Our target was holo-[acyl-carrier-protein] synthase from Alphaproteobacteria, the enzyme that attaches a phosphopantetheine arm to acyl carrier protein. The site spanned short helices, neighbouring strands and their connecting loops.

Here is the target sequence: MNPVGLGFDLVDLERFRLLYGDSDPDTLCRVFTPHELEVTAAGADRWHRLAARWAVKEAVLKVLGGMQDGMSWTDIELRTAPDGSPSVKLHRGASAKAQSLGITSWLVSISHTDNTVGAVTIGAST

We began with this antibody Fv: VH: QITLKESGPTLVKPTQTLTLTCTFSGFSLSTGGRGISWIRQPPGKALEWLALIWGLGFKYNNPSLKSRLTVTKDTSKNQVVLTMTNMDPVDTATYYCARRDENYSFDYWGQGTLVTVSS VL: DIQMTQSPSSLSTSVGDRVTITCRASQGIEGWLAWYQQKPGKAPKLLIYEANKLQSGVASRFSGSGSGTDFTFTISSLQPEDVATYFCQQADWSLSTFGQGTKLEIK

Computed backbone of the complex, before any changes:
Amino acid sequence: MNPVGLGFDLVDLERFRLLYGDSDPDTLCRVFTPHELEVTAAGADRWHRLAARWAVKEAVLKVLGGMQDGMSWTDIELRTAPDGSPSVKLHRGASAKAQSLGITSWLVSISHTDNTVGAVTIGAST
Amino acid sequence: QITLKESGPTLVKPTQTLTLTCTFSGFSLSTGGRGISWIRQPPGKALEWLALIWGLGFKYNNPSLKSRLTVTKDTSKNQVVLTMTNMDPVDTATYYCARRDENYSFDYWGQGTLVTVSS
Amino acid sequence: DIQMTQSPSSLSTSVGDRVTITCRASQGIEGWLAWYQQKPGKAPKLLIYEANKLQSGVASRFSGSGSGTDFTFTISSLQPEDVATYFCQQADWSLSTFGQGTKLEIK
Repeated sequence: MNPVGLGFDLVDLERFRLLYGDSDPDTLCRVFTPHELEVTAAGADRWHRLAARWAVKEAVLKVLGGMQDGMSWTDIELRTAPDGSPSVKLHRGASAKAQSLGITSWLVSISHTDNTVGAVTIGAST
Repeated sequence: QITLKESGPTLVKPTQTLTLTCTFSGFSLSTGGRGISWIRQPPGKALEWLALIWGLGFKYNNPSLKSRLTVTKDTSKNQVVLTMTNMDPVDTATYYCARRDENYSFDYWGQGTLVTVSS
Repeated sequence: DIQMTQSPSSLSTSVGDRVTITCRASQGIEGWLAWYQQKPGKAPKLLIYEANKLQSGVASRFSGSGSGTDFTFTISSLQPEDVATYFCQQADWSLSTFGQGTKLEIK
């Protein structure tokens, strides 16, 4: 496994809630996949879980060299295993960009405080 | 036991609007993470995805048919409805509804209904 | 749109033979690929999801491999009941495209 790039992002939870807390579904769909929205729609800490997904998207985007034509935020999807472990799934333009960079796998770690969510990602080649 | 079934007319005249209903059981869209898609297959040809609706109501249509397609749901009845306007003989196909699983594959399919478009 | 190209378009082989069908995506799709079996007059049946994961209740002679743009579907030992058309699918949270299909027959 050879690292190709590393991305890191911090999200202020209070600010995230102010920006997206009253957003209509169409606005949220420009950032989050339907799966991300549906699996976070119920339960406590919804905004922590959405903020974590945002932090991961930003961190991955830094590895990919920023937003480019043909890419969108929904191309970068966070999945969570039953044991809570995170994984990154890419789609469409983001997947194509990662492939062009030789990235075949992603490592991701997420941590939070009461007020902050952080995400680190590594895009790696085999 | 998960099942899906398509219902609606089997013969439609050119320019008419097709309305198909998918009735499903053994799961609910309200649990999140899954959707219902419509897929068609002209006789002897490849499958063509038409439309998708997720449990929270997010909708997606095939871009080449976008203005002709409307997909809606009634979660209380476990139904999804496809409306397709301005039918043409080239739209003759078997129409399926299928469940889109969390991995985005289609894990359960209805039996399909053949719709013939002919004057 | 992502184009999915299957090869071969048709295949005729003997019971017990190993069967290989390929699918190529026009751009990288990671492991977002599924394989389906469709018998005449029937709906497709999901066999493989996420490129290499076997759907519950599907015989272990079916397998899938690949990532990115090049994917392979394999039947390790062809059985008479495996006569069907096989399709690959680019799996996505909205749009989805299918390969043209591979018609499998027994000699």

I'll mark heavy- and light-chain residues H: and L:, leaving target residues unprefixed, and number each chain sequentially rather than by an antibody scheme. Every structure and outcome here was computed, with no binding experiment behind it.

At the start, heavy-chain backbone groups hydrogen-bonded to E38, aromatic rings surrounded P34, and CDR-H3 reached H35, E77 and R79. The light chain covered K89 through R92. Each variant was built on the best design so far, which I'll call the parent.

The first variant, L:L95R, was predicted to outperform its parent. In CDR-L3, leucine and arginine alike only grazed R92, while contacts elsewhere slipped, including H:W54 against E38. The contacts did not explain the gain, but the mutation was carried forward.

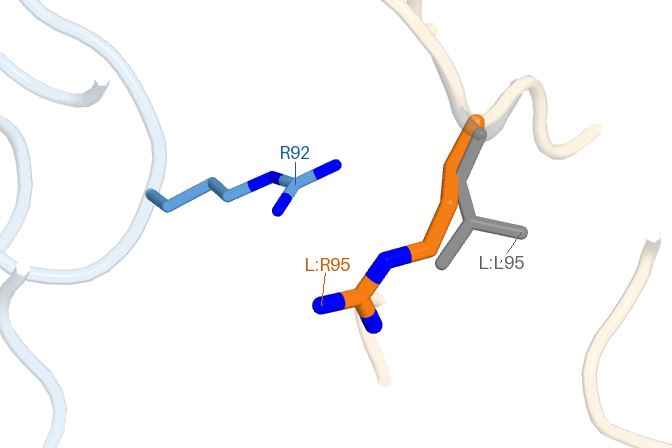
L:L95R beside R92, with the old side chain gray, the new one orange and target residues blue. Each close-up shows one of several predicted models, with close polar atoms joined by dashes; the discussion ignores those that don't recur across predictions.

H:L56I + L:G28R greatly weakened predicted binding. In the parent, the CDR-H2 leucine lay against E38 and bonded to it through its backbone, while the CDR-L1 glycine's backbone bonded to S95 and Q99. The variant could not be placed reliably. Either a beta-branched side chain or the loss of glycine might have disturbed those backbone bonds.

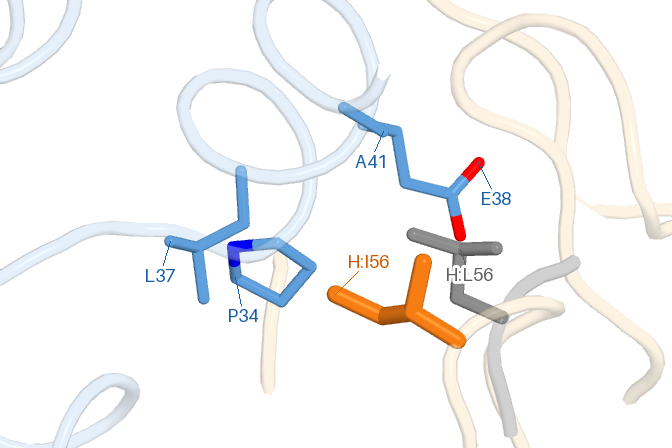
H:L56I with P34, L37, E38 and A41.

Modelled with the target, H:L56I + H:Y60F seemed a far weaker binder. Besides changing the leucine at E38, it removed the hydroxyl from a CDR-H2 tyrosine resting on P34. No dependable binding geometry emerged. The shared isoleucine was a suspect, though not tested alone.

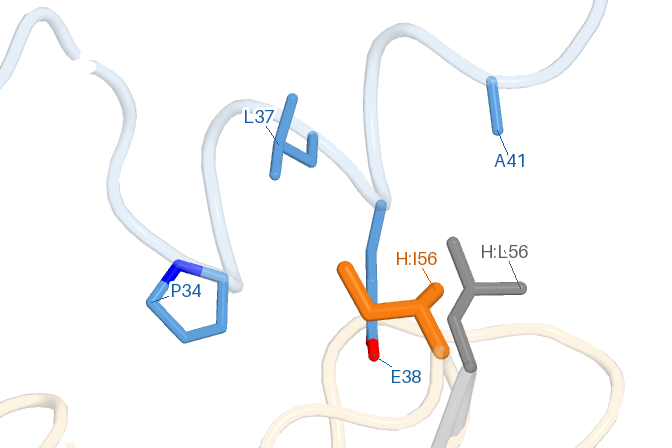
H:L56I near L37 and E38, with the variant laid onto the parent's pose.

Under H:G32I + H:G33S + H:Y60F, predicted affinity fell sharply. In CDR-H1, H:G32 had skimmed E38 and H:G33 had bonded to it through its backbone, while H:Y60 had met P34. Added side chains may have crowded E38, but the pose was uncertain and the phenylalanine could also have contributed.

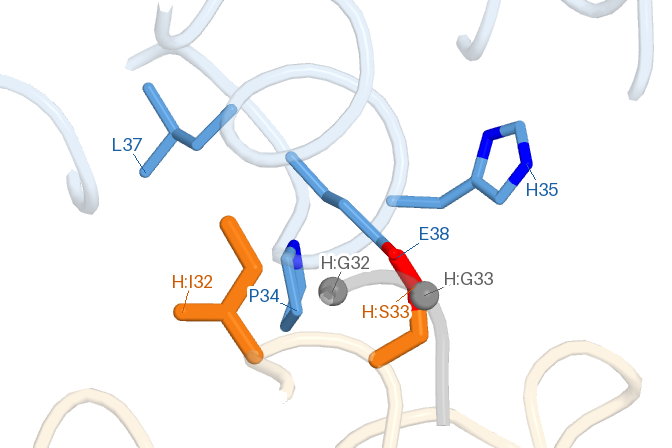
H:G32I + H:G33S near P34, H35, L37 and E38.

L:G31N roughly matched the parent in the predictions. This CDR-L1 glycine had made no lasting contact. Asparagine brushed K89, and neighbouring L:E30 regained a hydrogen bond to the L90 backbone. That apparently added little, and the parent stayed.

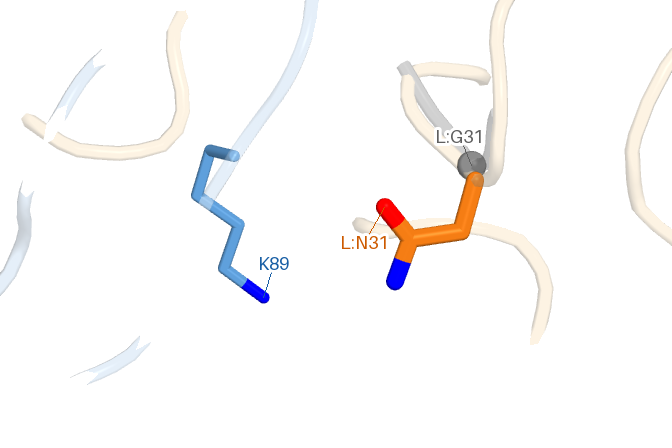
L:G31N beside K89.

H:W54Y + L:I29Y + L:W32Q strengthened predicted binding and became the new parent. In CDR-H2, H:Y54 kept the tryptophan's contact with P34 and added E38. In CDR-L1, L:Y29 lay against H91 and R92, where isoleucine had only grazed S95. L:Q32 gave up packing against H91 but still met K89 and hydrogen-bonded to H91 and the L90 backbone, as an amide readily can. Elsewhere, L:E50 formed a salt bridge with K89, while packing against P25 and H35 was lost. No single mutation could claim the gain.

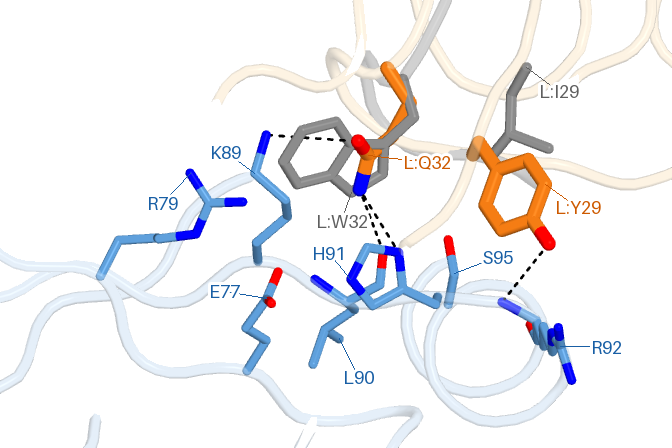
L:I29Y + L:W32Q around K89, L90, H91 and R92.

In the modelled complex, H:F58H + L:Y29I + L:Q32W seemed about as good a binder as the parent, which was retained. Histidine in CDR-H2 kept C29 and P34 but lost L37. The light-chain reversions traded tyrosine's packing on H91 and R92 for tryptophan's on H91. The K89 salt bridge disappeared, while L:Q27 and L:E30 gained bonds to the target backbone, so gains and losses may have cancelled.

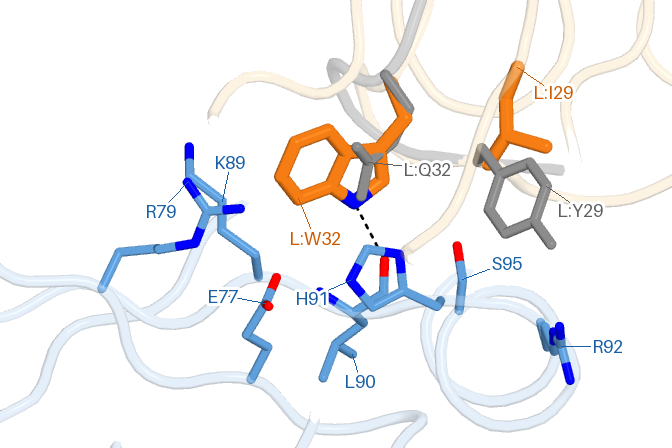
L:Y29I + L:Q32W around K89, H91, R92 and S95.

With H:R34K + H:L56I, computed affinity dropped steeply. The CDR-H1 arginine had been at the fringe of E38, which the leucine engaged directly, and the variant found no convincing placement. Every variant carrying H:L56I had now fared badly, suggesting that branching close to the backbone suited this position poorly.

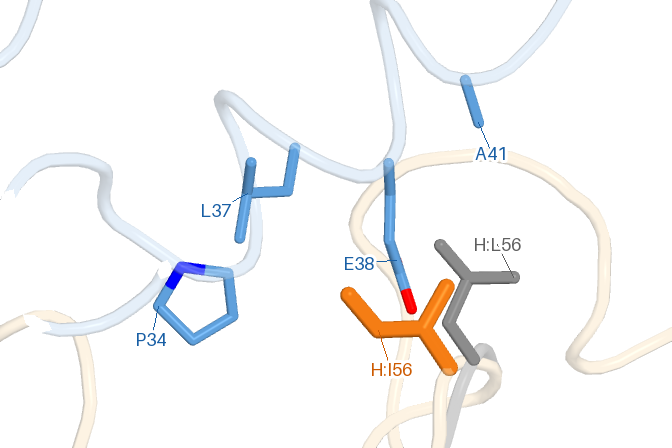
H:L56I among P34, L37, E38 and A41.

H:Y104A was predicted to underperform the parent by a wide margin. This CDR-H3 tyrosine had hydrogen-bonded to E77 and R79 and rested against H91, whereas alanine held no contact. H:E102 also lost its bond to H35, and CDR-L1 loosened at L90 and H91. The ring and its polar tip probably helped seat both chains.

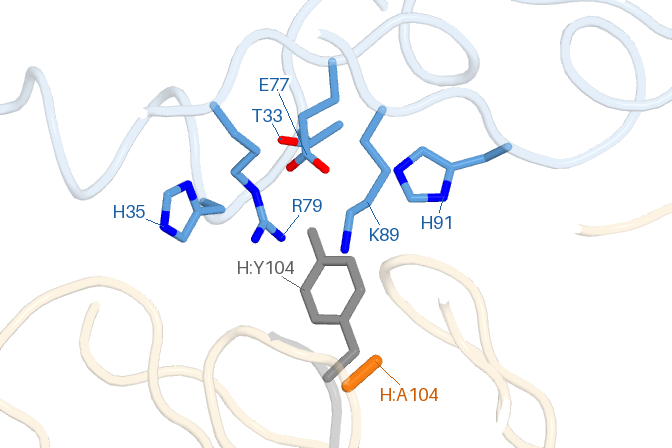
H:Y104A facing H35, E77, R79 and H91.

H:G55H + H:F58V weakened modelled binding. Within CDR-H2, histidine preserved glycine's backbone bond to E38, but valine reached only C29, where phenylalanine had also covered P34 and L37. H:L56 picked up L37, and L:Y29 lost H91. Reduced hydrophobic coverage was a plausible cause, though the histidine could not be cleared.

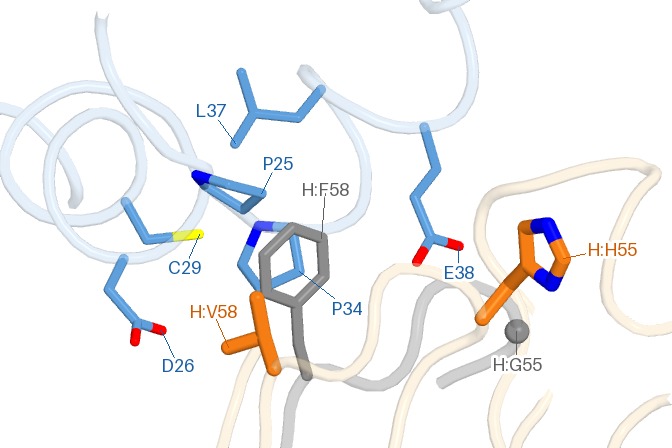
H:G55H + H:F58V near C29, P34, L37 and E38.

H:L56N + L:E30Q, modelled against the target, looked a much weaker binder. A polar amide replaced the leucine lying on E38, and the CDR-L1 glutamate, only loosely touching S95 and T104, lost its charge. Without a trustworthy pose, I can only suspect the leucine's loss, given the earlier results there.

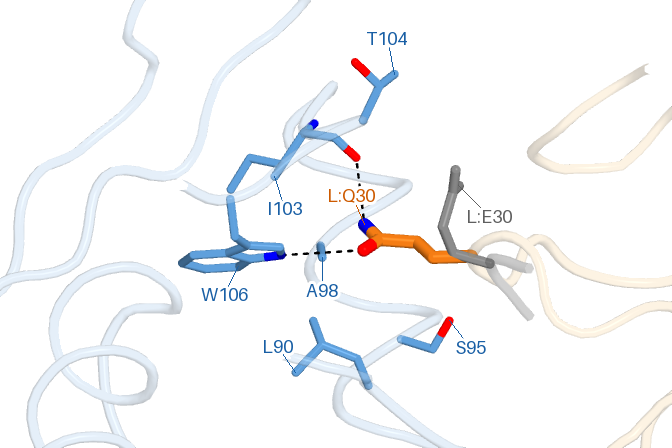
L:E30Q near L90, S95, T104 and W106.

Under H:Y60H, expected affinity went down. The smaller, more polar ring scarcely reached P34, and the bonds from L:Q32 to the L90 backbone and L:S94 to R92 disappeared. Proline stacks well against aromatic faces, and tyrosine probably offered the better one.

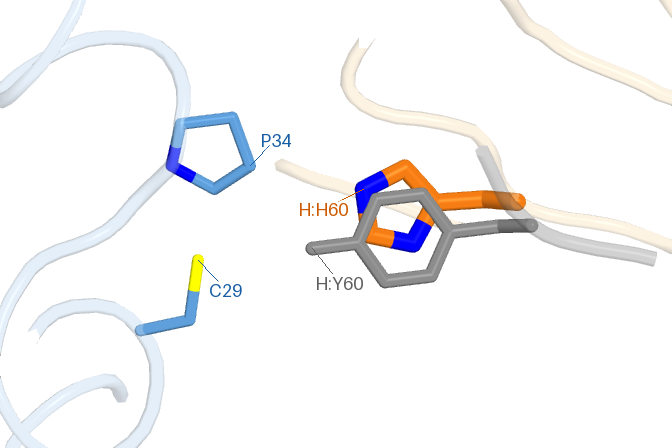
H:Y60H beside C29 and P34.

H:E102T fell short of the parent in the predictions. Threonine kept this CDR-H3 position's backbone bond to R79 but merely leaned on H35, to which glutamate had hydrogen-bonded. L:Y29 also lost H91 and R92, and L:Q32 its bond to L90. Glutamate's reach and carboxylate seemed better suited to the histidine.

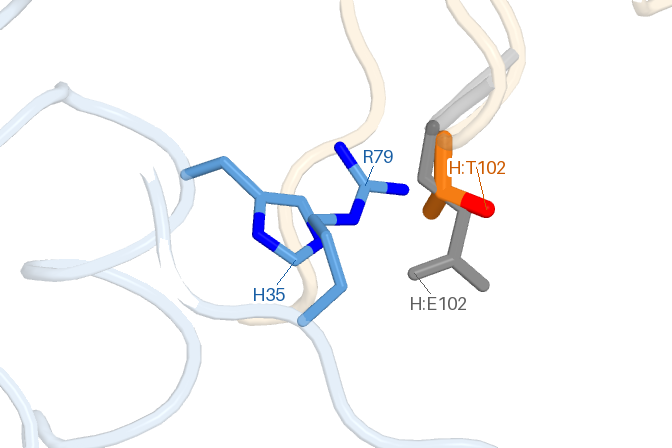
H:E102T with H35 and R79.

L:Y29I + L:E30M strengthened predicted binding and was kept. Isoleucine surrendered the packing on H91 and R92, but methionine settled against K89, L90 and W106 and bonded to S95 through its backbone, where glutamate had made only glancing contacts. L:Q27 gained a bond to the R92 backbone, and the L:G28 backbone one to Q99. A flexible, nonpolar side chain plausibly suited this patch, although neither mutation was tested alone.

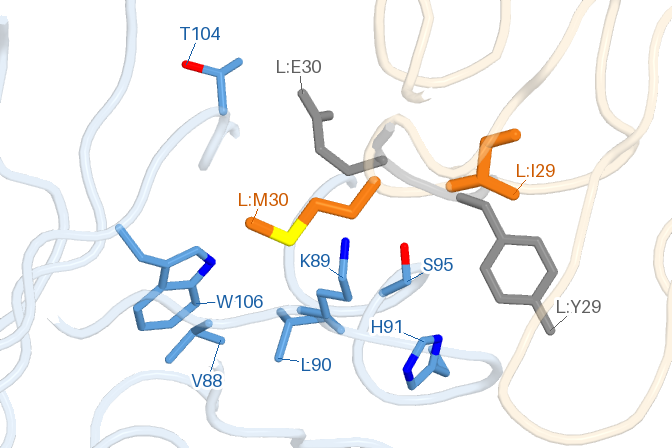
L:Y29I + L:E30M around K89, L90, S95 and W106.

That variant was the best overall, predicted to bind far better than the start. It carried H:W54Y + L:E30M + L:W32Q + L:L95R.

Here is its sequence: VH: QITLKESGPTLVKPTQTLTLTCTFSGFSLSTGGRGISWIRQPPGKALEWLALIYGLGFKYNNPSLKSRLTVTKDTSKNQVVLTMTNMDPVDTATYYCARRDENYSFDYWGQGTLVTVSS VL: DIQMTQSPSSLSTSVGDRVTITCRASQGIMGQLAWYQQKPGKAPKLLIYEANKLQSGVASRFSGSGSGTDFTFTISSLQPEDVATYFCQQADWSRSTFGQGTKLEIK

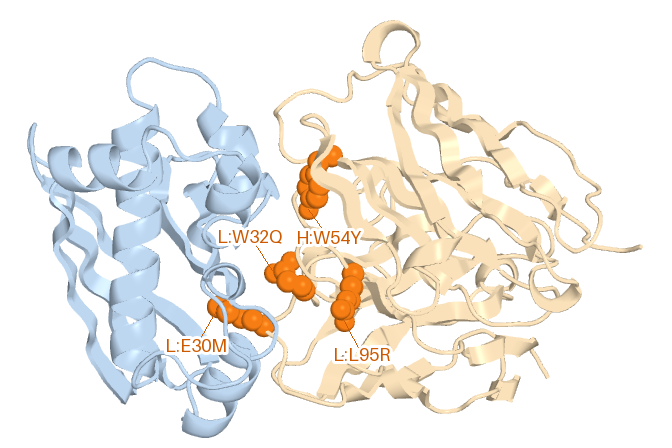
The final complex, with the target pale blue, the binder pale orange and side chains differing from the start as orange spheres.

So what did this target want? On the heavy chain, the predictions favored aromatic rings around P34 at H:54, H:58 and H:60, and backbone bonds to E38 from H:G33, H:G55 and H:L56. They favored glutamate at H:102 for H35, and especially tyrosine at H:104 for E77, R79 and H91.

On the light chain, the favored combination put nonpolar L:M30 against L90 and W106, with L:Q32 and acidic L:E50 at K89, and the L:G28 backbone at S95 and Q99. Acidic L:D92, aromatic L:W93 and polar L:S94 held R92 but were never varied, and the preference for L:R95 remained unexplained, sitting as it did near that like charge.

The predictions argued against smaller side chains at H:60, H:102 and H:104. Less certainly, because those mutations came in combinations, they argued against replacing H:L56, putting valine at H:58, or adding bulk at H:G32 and H:G33.